A methionine on one helix of the Campylobacter lactoferrin binding protein sits at the heart of this site, with hydrophobic neighbours beside it and glutamates a turn or two away. The binder is a nanobody, and both chains are numbered sequentially, without an antibody scheme. Every structure and binding effect described here comes from computation rather than experiment.

Target, possibly a single domain of the protein: MKKSLLFVALCAFAGQLAAAEMPAACEEYKKVSYDFIDSMAKQAQAQGKKDFDVAATKKEFEADYASIKKMSKEEQESTCNQGIAEVKELENMLKMMGSIK

Starting nanobody: DVQLVESGGGVVQPGGSLRLSCVASGYTSNIVVMGWYRQAPGKEREKVAHIFLPYITVYADSAKGRFTISRDESKNTVYLQMNSLRPEDTAAYYCRAFKLSPRRFYWGQGTLVTVSS

Predicted structure:
């Protein structure tokens, strides 16, 4: 019995798009923003409050992040660095509630 | 695309109370933090109280026990109830909001609080 077929499974070729053209600051901005949203969710849960919508908040962040991809590379880096600083300020204020060190 | 309008400032004697209001208008659906800052003459602006919507509150040490931040059910209006006011609470009080998308801080124009006899 012959089995030949190997059509080839085609190599799933992971062509890498230029999606990696965003500055490293923007990867950090995304990370600290997601961490902040998760911190808000933890605080809401610790206070017995469950109406903070993590998924909706992350969806709104993704829309903002997509708009940054349309900027020039220099403007992306400036915007993402400013965003990192602002999100970290907010996270520090949240942690000063004494529930999170 | 967001406007913040403060009201409720005025002159009050020590020990008195005031309630400040901040109304947000425009595209407010993505506001995640609102709060109050103050700046006394000759001093740097400082944090007073913040609410991470819908209901997580934080206070500076100078405000704890005397001031209460709250919001109405629409979450477009935030209040600062200030009790047991002291002369050192004299300042311009500014509302601030952070909108997550597009990412931006917004400031109001300020409302003046004067505590003096």
């Amino acid at each position: 019995m012959k089995k030949s077929l190997l059509f080839v499974a085609l190599c799933a070729f992971a062509g890498q798009l230029a999606a990696a053209e965003m500055p490293a600051a923007c990867e950090e901005y995304k990370k600290v923003s997601y961490d902040f949203i998760d911190s808000m969710a933890k605080q809401a849960q610790a206070q017995g409050k469950k109406d903070f919508d993590v998924a909706a908040t992350k969806k709104e962040f993704e829309a903002d992040y997509a708009s940054i991809k349309k900027m020039s590379k220099e403007e992306q880096e400036s915007t993402c660095n400013q965003g990192i600083a602002e999100v970290k300020e907010l996270e520090n204020m949240l942690k000063m509630m004494g529930s999170i060190k | 695309d967001v406007q913040l309008v403060e009201s409720g400032g005025g002159v009050v004697q020590p020990g008195g109370s005031l309630r400040l209001s901040c109304v947000a208008s425009g595209y407010t659906s993505n506001i995640v933090v609102m709060g109050w800052y103050r700046q006394a003459p000759g001093k740097e602006r400082e944090k007073v109280a913040h609410i991470f919507l819908p209901y997580i509150t934080v206070y500076a040490d100078s405000a704890k026990g005397r001031f209460t931040i709250s919001r109405d059910e629409s979450k477009n209006t935030v209040y600062l109830q200030m009790n047991s006011l002291r002369p050192e609470d004299t300042a311009a009080y500014y509302c601030r909001a952070f909108k997550l998308s597009p990412r931006r801080f917004y400031w109001g124009q300020g409302t003046l609080v004067t505590v003096s006899s």

At the outset, the binder's Lys47 and His50 rest against that methionine, Met93. CDR2 covers the adjoining hydrophobic patch, while CDR3 lies over target Glu86 and Leu90 and pairs its Arg96 with target Glu89. Each variant is compared with the parent, the best design so far.

## Variant 1: Y55R

Tyr55 in CDR2 leans on target Lys49 and hydrogen-bonds to Asp51. With Y55R, predicted affinity is essentially unchanged, and the parent stays. The arginine only grazes the target's Gln47, Lys49 and Asp51, while binder Ser101 gains a hydrogen bond to Asp64. The tyrosine's contacts with this loop seem dispensable.

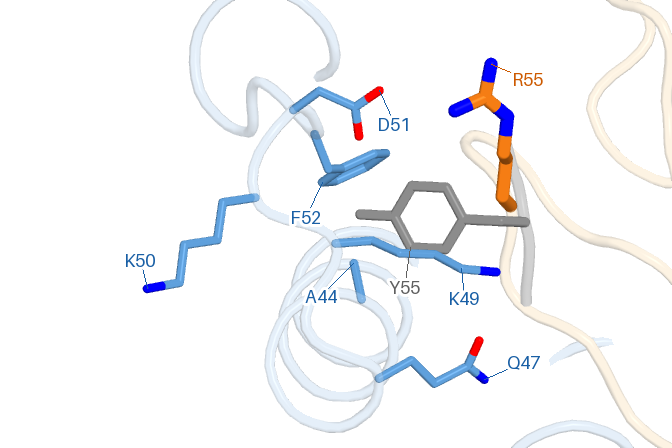
Y55R near target Gln47, Lys49 and Asp51, with the old side chain gray, the new one orange and target residues blue. Throughout, dashed lines are the polar contacts of just the one model drawn; the discussion ignores those that don't recur across predictions.

## Variant 2: F52R

F52R replaces a CDR2 ring nestled among the target's Phe36, Met40, Leu90, Met93 and Leu94. The variant is predicted to bind worse and is dropped. No reliable pose emerges, but a charge is probably costly to bury among side chains that offer it no partner.

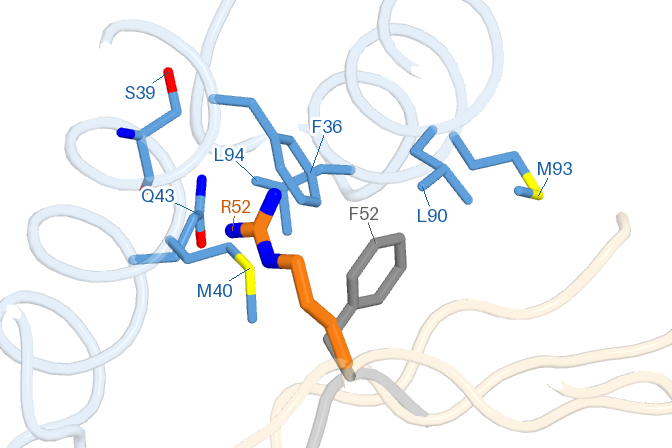
F52R laid onto the parent's pose, among target Phe36, Met40, Leu90, Met93 and Leu94.

## Variant 3: V32I and F98Y

Val32 in CDR1 has no consistent target contact, and Phe98 in CDR3 lies against target Glu86 and Leu90. With V32I and F98Y, predicted affinity increases sharply, and this becomes the parent.

The nanobody shifts, bringing Ile32 onto Leu90 and Tyr98 onto Leu90 and Met93. Binder Val33 moves from Leu90 to Met93, and framework Tyr37 and Arg45 reach target Ile100, though Val58 leaves Met97 and Phe105 leaves Leu90. Better coverage of the hydrophobic face may explain the gain, which cannot be assigned to either substitution alone.

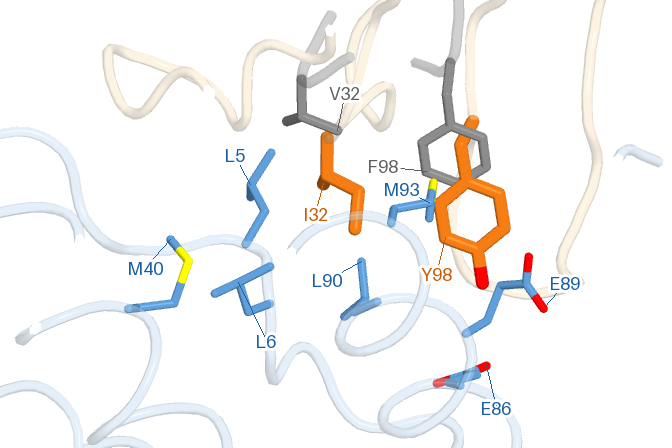
F98Y and V32I with target Met40, Glu86, Leu90 and Met93.

## Variant 4: H50D

His50 in CDR2 touches target Met93 and Met96 and hydrogen-bonds to the Met93 backbone. H50D is predicted to bind far worse, so the parent stands. The variant has no dependable pose to inspect. Aspartate is shorter and charged, and would presumably neither cover the methionines nor donate a hydrogen bond to a backbone carbonyl.

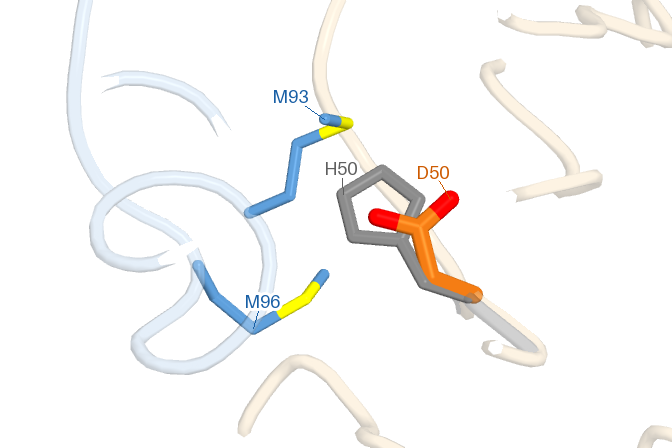
H50D laid onto the parent's pose, beside target Met93 and Met96.

## Variant 5: T57S and F105N

The backbone of binder Thr57 hydrogen-bonds to target Gln47, while Phe105 in CDR3 covers Glu89 and Met93. Combining T57S with F105N decreases predicted affinity steeply, and neither is kept. In a shifted pose, Ser57 has no steady contact, Asn105 merely brushes Glu86, and the Val33–Met93 and framework–Ile100 contacts disappear. Losing the broad aromatic surface is a plausible cause, although the serine may contribute.

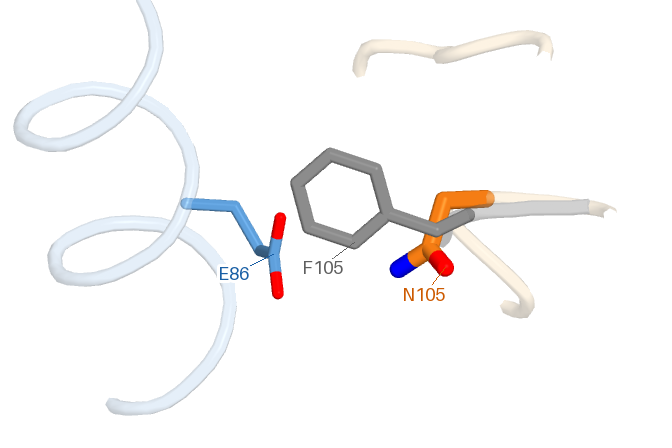
F105N beside target Glu86, with the parent laid onto the new pose.

## Variant 6: Y98W

Y98W enlarges the CDR3 ring lying across target Leu90 and Met93. Predicted affinity decreases, and tyrosine stays. Tryptophan reaches the same residues, but the nanobody moves, returning Val33 to Leu90 and taking the framework off Ile100. The indole may be too bulky for the parent's seating.

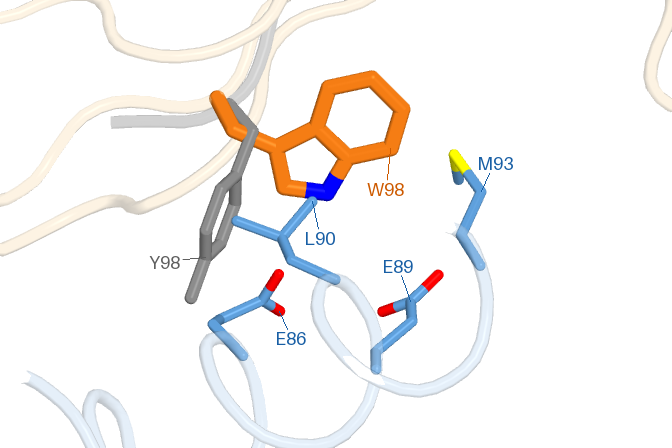
Y98W against target Leu90 and Met93, with the parent laid onto the new pose.

## Variant 7: V33R and V58Q

Val33 in CDR1 touches target Met93, and Val58 in CDR2 touches Leu94 and Met96. Carrying V33R and V58Q, the nanobody is predicted to bind much worse, and the pair is discarded. Its pose is too uncertain to read. Both substitutions put longer, polar side chains against a greasy surface, so either could be responsible.

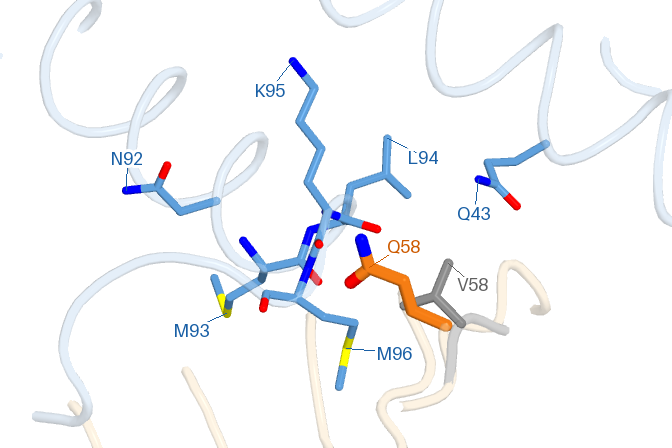
V58Q laid onto the parent's pose, near target Met93, Leu94 and Met96.

## Variant 8: L53R

Leu53 in CDR2 makes no lasting contact with the target. L53R is predicted to bind better and becomes the parent. Arg53 forms a salt bridge with target Glu60, while in CDR3 Arg103 moves from Glu86 to Asp64, Arg96 settles against Glu89 and Phe105 reaches Glu86. The likely benefit is that an idle side chain now pairs with an acid at the edge of the hydrophobic patch.

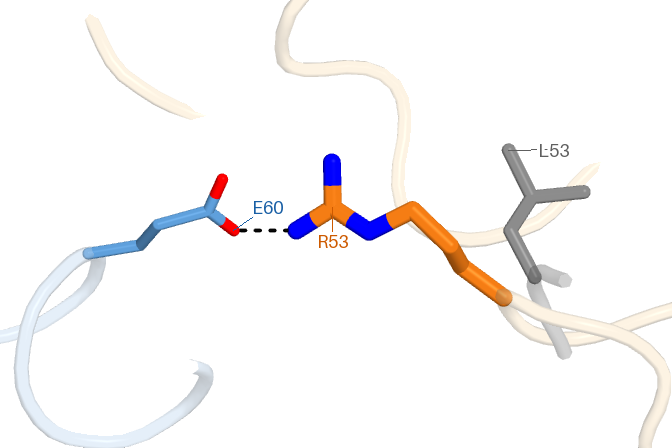
L53R and target Glu60, with the preceding design laid onto the new pose.

## Variant 9: R103S

Arg103 in CDR3 lies against target Asp64 and forms a salt bridge with it. After R103S, predicted affinity decreases greatly, so arginine is retained. Serine only skims the target's Tyr29, Gly83 and Glu86, and the Val33–Met93 and framework–Ile100 contacts are lost too. The long, positive side chain appears to help hold the wider interface in place.

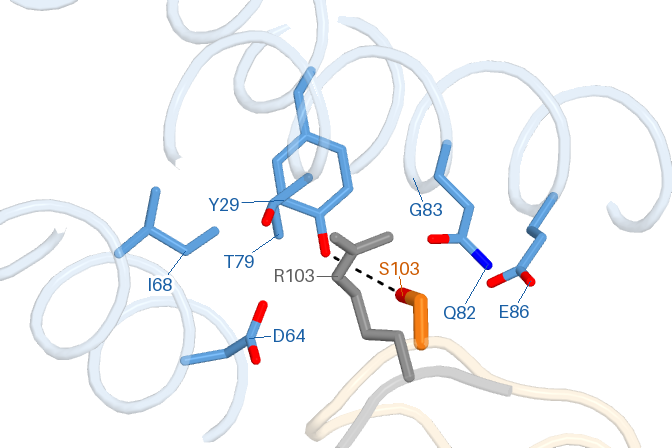
R103S among target Tyr29, Asp64, Gly83 and Glu86.

## Variant 10: I56D and F105I

Binder Ile56 fits against the target's Met40, Gln43, Ala44 and Phe52, while Phe105 now spans Glu86, Glu89, Leu90 and Met93. I56D with F105I is predicted to bind far worse and is set aside. The pose shifts, leaving Asp56 hydrogen-bonded to Gln47 and Ile105 touching only Glu86. Both positions give up hydrophobic contact, which the new hydrogen bond apparently cannot repay.

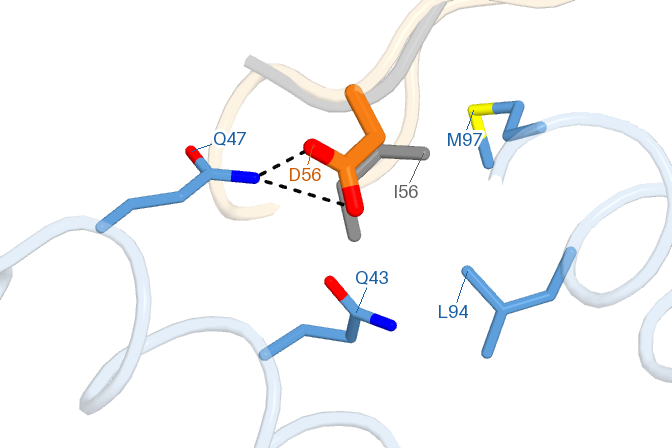
I56D near target Gln43 and Gln47, with the parent laid onto the new pose.

## Variant 11: N30S

N30S shortens a CDR1 residue that just grazes target Glu60. Predicted affinity hardly moves, and the parent is unchanged. Serine makes no regular contact, suggesting that this peripheral position contributes little.

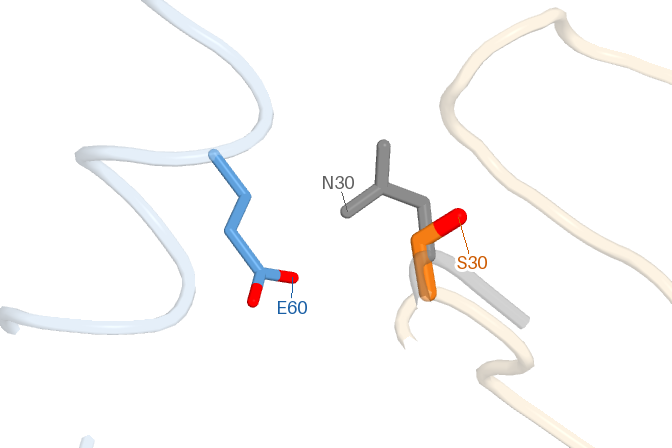
N30S near target Glu60.

## Variant 12: R53L and T57D

R53L reverts the arginine paired with target Glu60, and T57D alters the binder residue whose backbone bonds to Gln47. Together they bring a large decrease in predicted affinity and are not adopted.

Asp57 keeps the backbone bond and adds a salt bridge to target Lys49, but Leu53 only brushes the target's Met40 and Phe52, and the Val33–Met93 and framework–Ile100 contacts go. Given variant 8, losing the Glu60 bridge probably accounts for part of the drop. The aspartate's own effect is unknown.

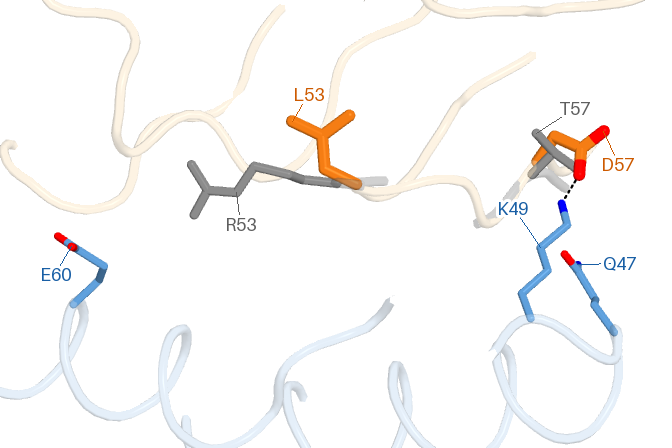
T57D and R53L with target Gln47, Lys49 and Glu60.

## Variant 13: R53G and Y55L

R53G removes the side chain that reaches target Glu60, while Y55L replaces a residue that now has a backbone hydrogen bond to Lys49. This variant is predicted to bind much worse, leaving the parent in place. Leu55 preserves that bond and leans on Lys49, but Gly53 scarcely meets the target, and the Arg96–Glu89 and Arg103–Asp64 packing is lost. The missing arginine is again the likelier cause, though it is not isolated here.

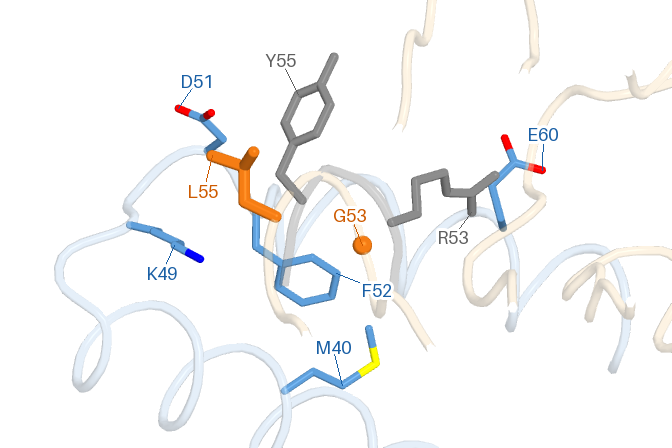
Y55L and R53G with target Met40, Lys49, Phe52 and Glu60.

## Variant 14: L100V

Leu100 in CDR3 rests against target Glu60. L100V decreases predicted affinity substantially, so leucine remains. Valine no longer reaches the target reliably, the Arg53–Glu60 salt bridge vanishes, and binder Lys47 leaves Met93. Leucine may brace Glu60 for the arginine, which would explain why so small a trim matters.

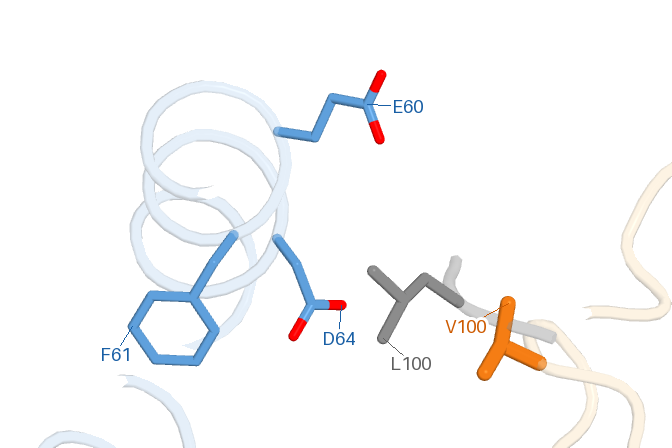
L100V beside target Glu60, Phe61 and Asp64.

## Variant 15: P54G and Y55D

In CDR2, Pro54 lightly touches the target's Asp51 and Phe52, and Tyr55 has its backbone bond to Lys49. With P54G and Y55D, predicted affinity increases, and both are carried forward.

Neither new residue does more than graze the target loop. Arg53, however, gains contact with target Phe52 and a hydrogen bond to target Thr57, while binder Arg45, Ile56 and Val58 lose some packing. A more flexible turn may let the arginine settle, but direct contacts at the substituted positions do not explain the gain.

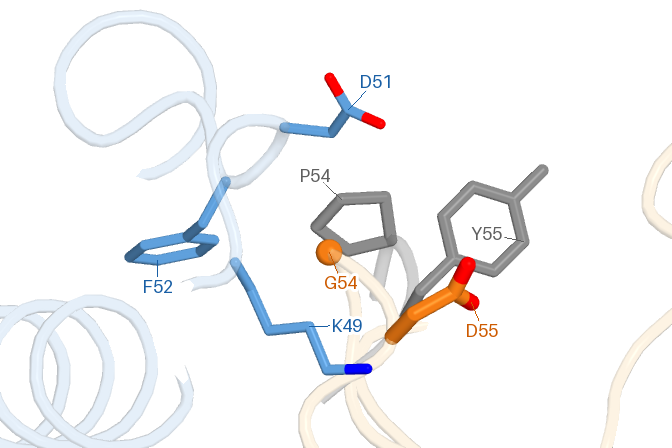
Y55D and P54G beside target Lys49, Asp51 and Phe52.

## Variant 16: H50I and Y59I

Binder His50 contacts target Met93 and Met96, while Tyr59 only just reaches Met96. H50I with Y59I is predicted to bind far worse, and the parent is kept. In the shifted pose, Ile50 retains only Met93, Ile59 brushes Ile100, and binder Lys47 loses both Met96 and its salt bridge to Glu89. Alongside H50D, this suggests that histidine's flat, polar ring fits particularly well, although Y59I may share the blame.

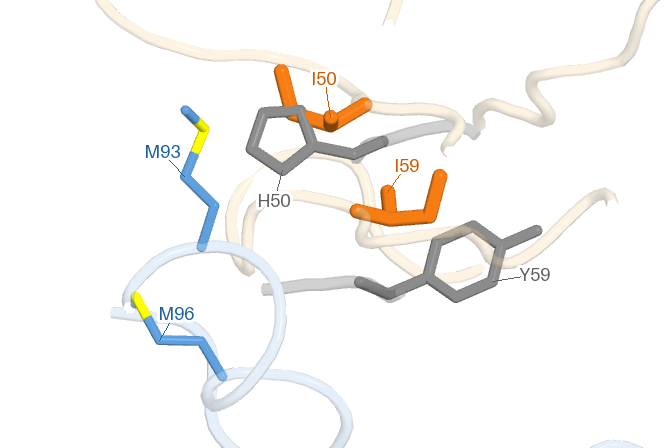
H50I and Y59I with target Met93 and Met96.

## The final design

The best design is variant 15, which carries V32I, L53R, P54G, Y55D and F98Y. It is predicted to bind far better than the starting nanobody, and its modelled interface is confident.

Final nanobody: DVQLVESGGGVVQPGGSLRLSCVASGYTSNIIVMGWYRQAPGKEREKVAHIFRGDITVYADSAKGRFTISRDESKNTVYLQMNSLRPEDTAAYYCRAYKLSPRRFYWGQGTLVTVSS

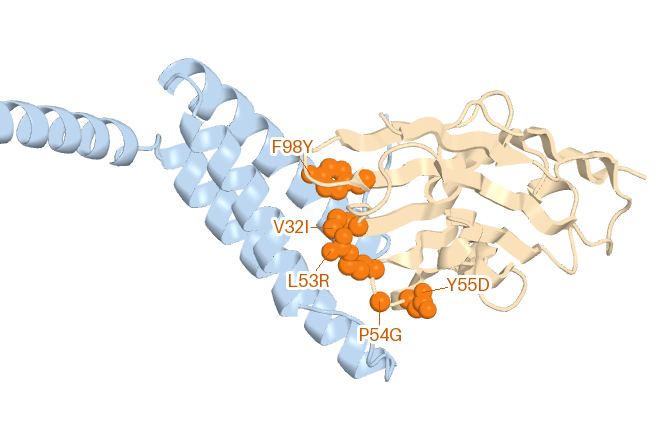
The final complex, with the target pale blue, the binder pale orange and the side chains that differ from the start as orange spheres.

## What this target wants

The predictions favor a closely fitted, uncharged centre. The binder's Phe52 sits among target Phe36, Met40, Met93 and Leu94, with aliphatic Ile32 and Ile56 also covering Met40. Val33, His50 and Val58 cover the Met93–Met96 stretch, and aromatic Tyr98 and Phe105 lie over Glu86 and Leu90.

Around that centre, they favor long basic side chains facing the target's acids: Arg53 with Glu60, Arg103 with Asp64 and Glu86, and Arg96 and Lys47 with Glu89. Binder position 100 prefers leucine's reach to valine's, while positions 30 and 55 appear more tolerant, and the turn at 54–55 does well as Gly-Asp.

They argue against charge at binder positions 50 and 52, tryptophan at 98, and shortening 53, 100 or 103. On the weaker evidence of paired substitutions, they also discourage polar residues at 33, 56 and 58 and removal of the ring at 105.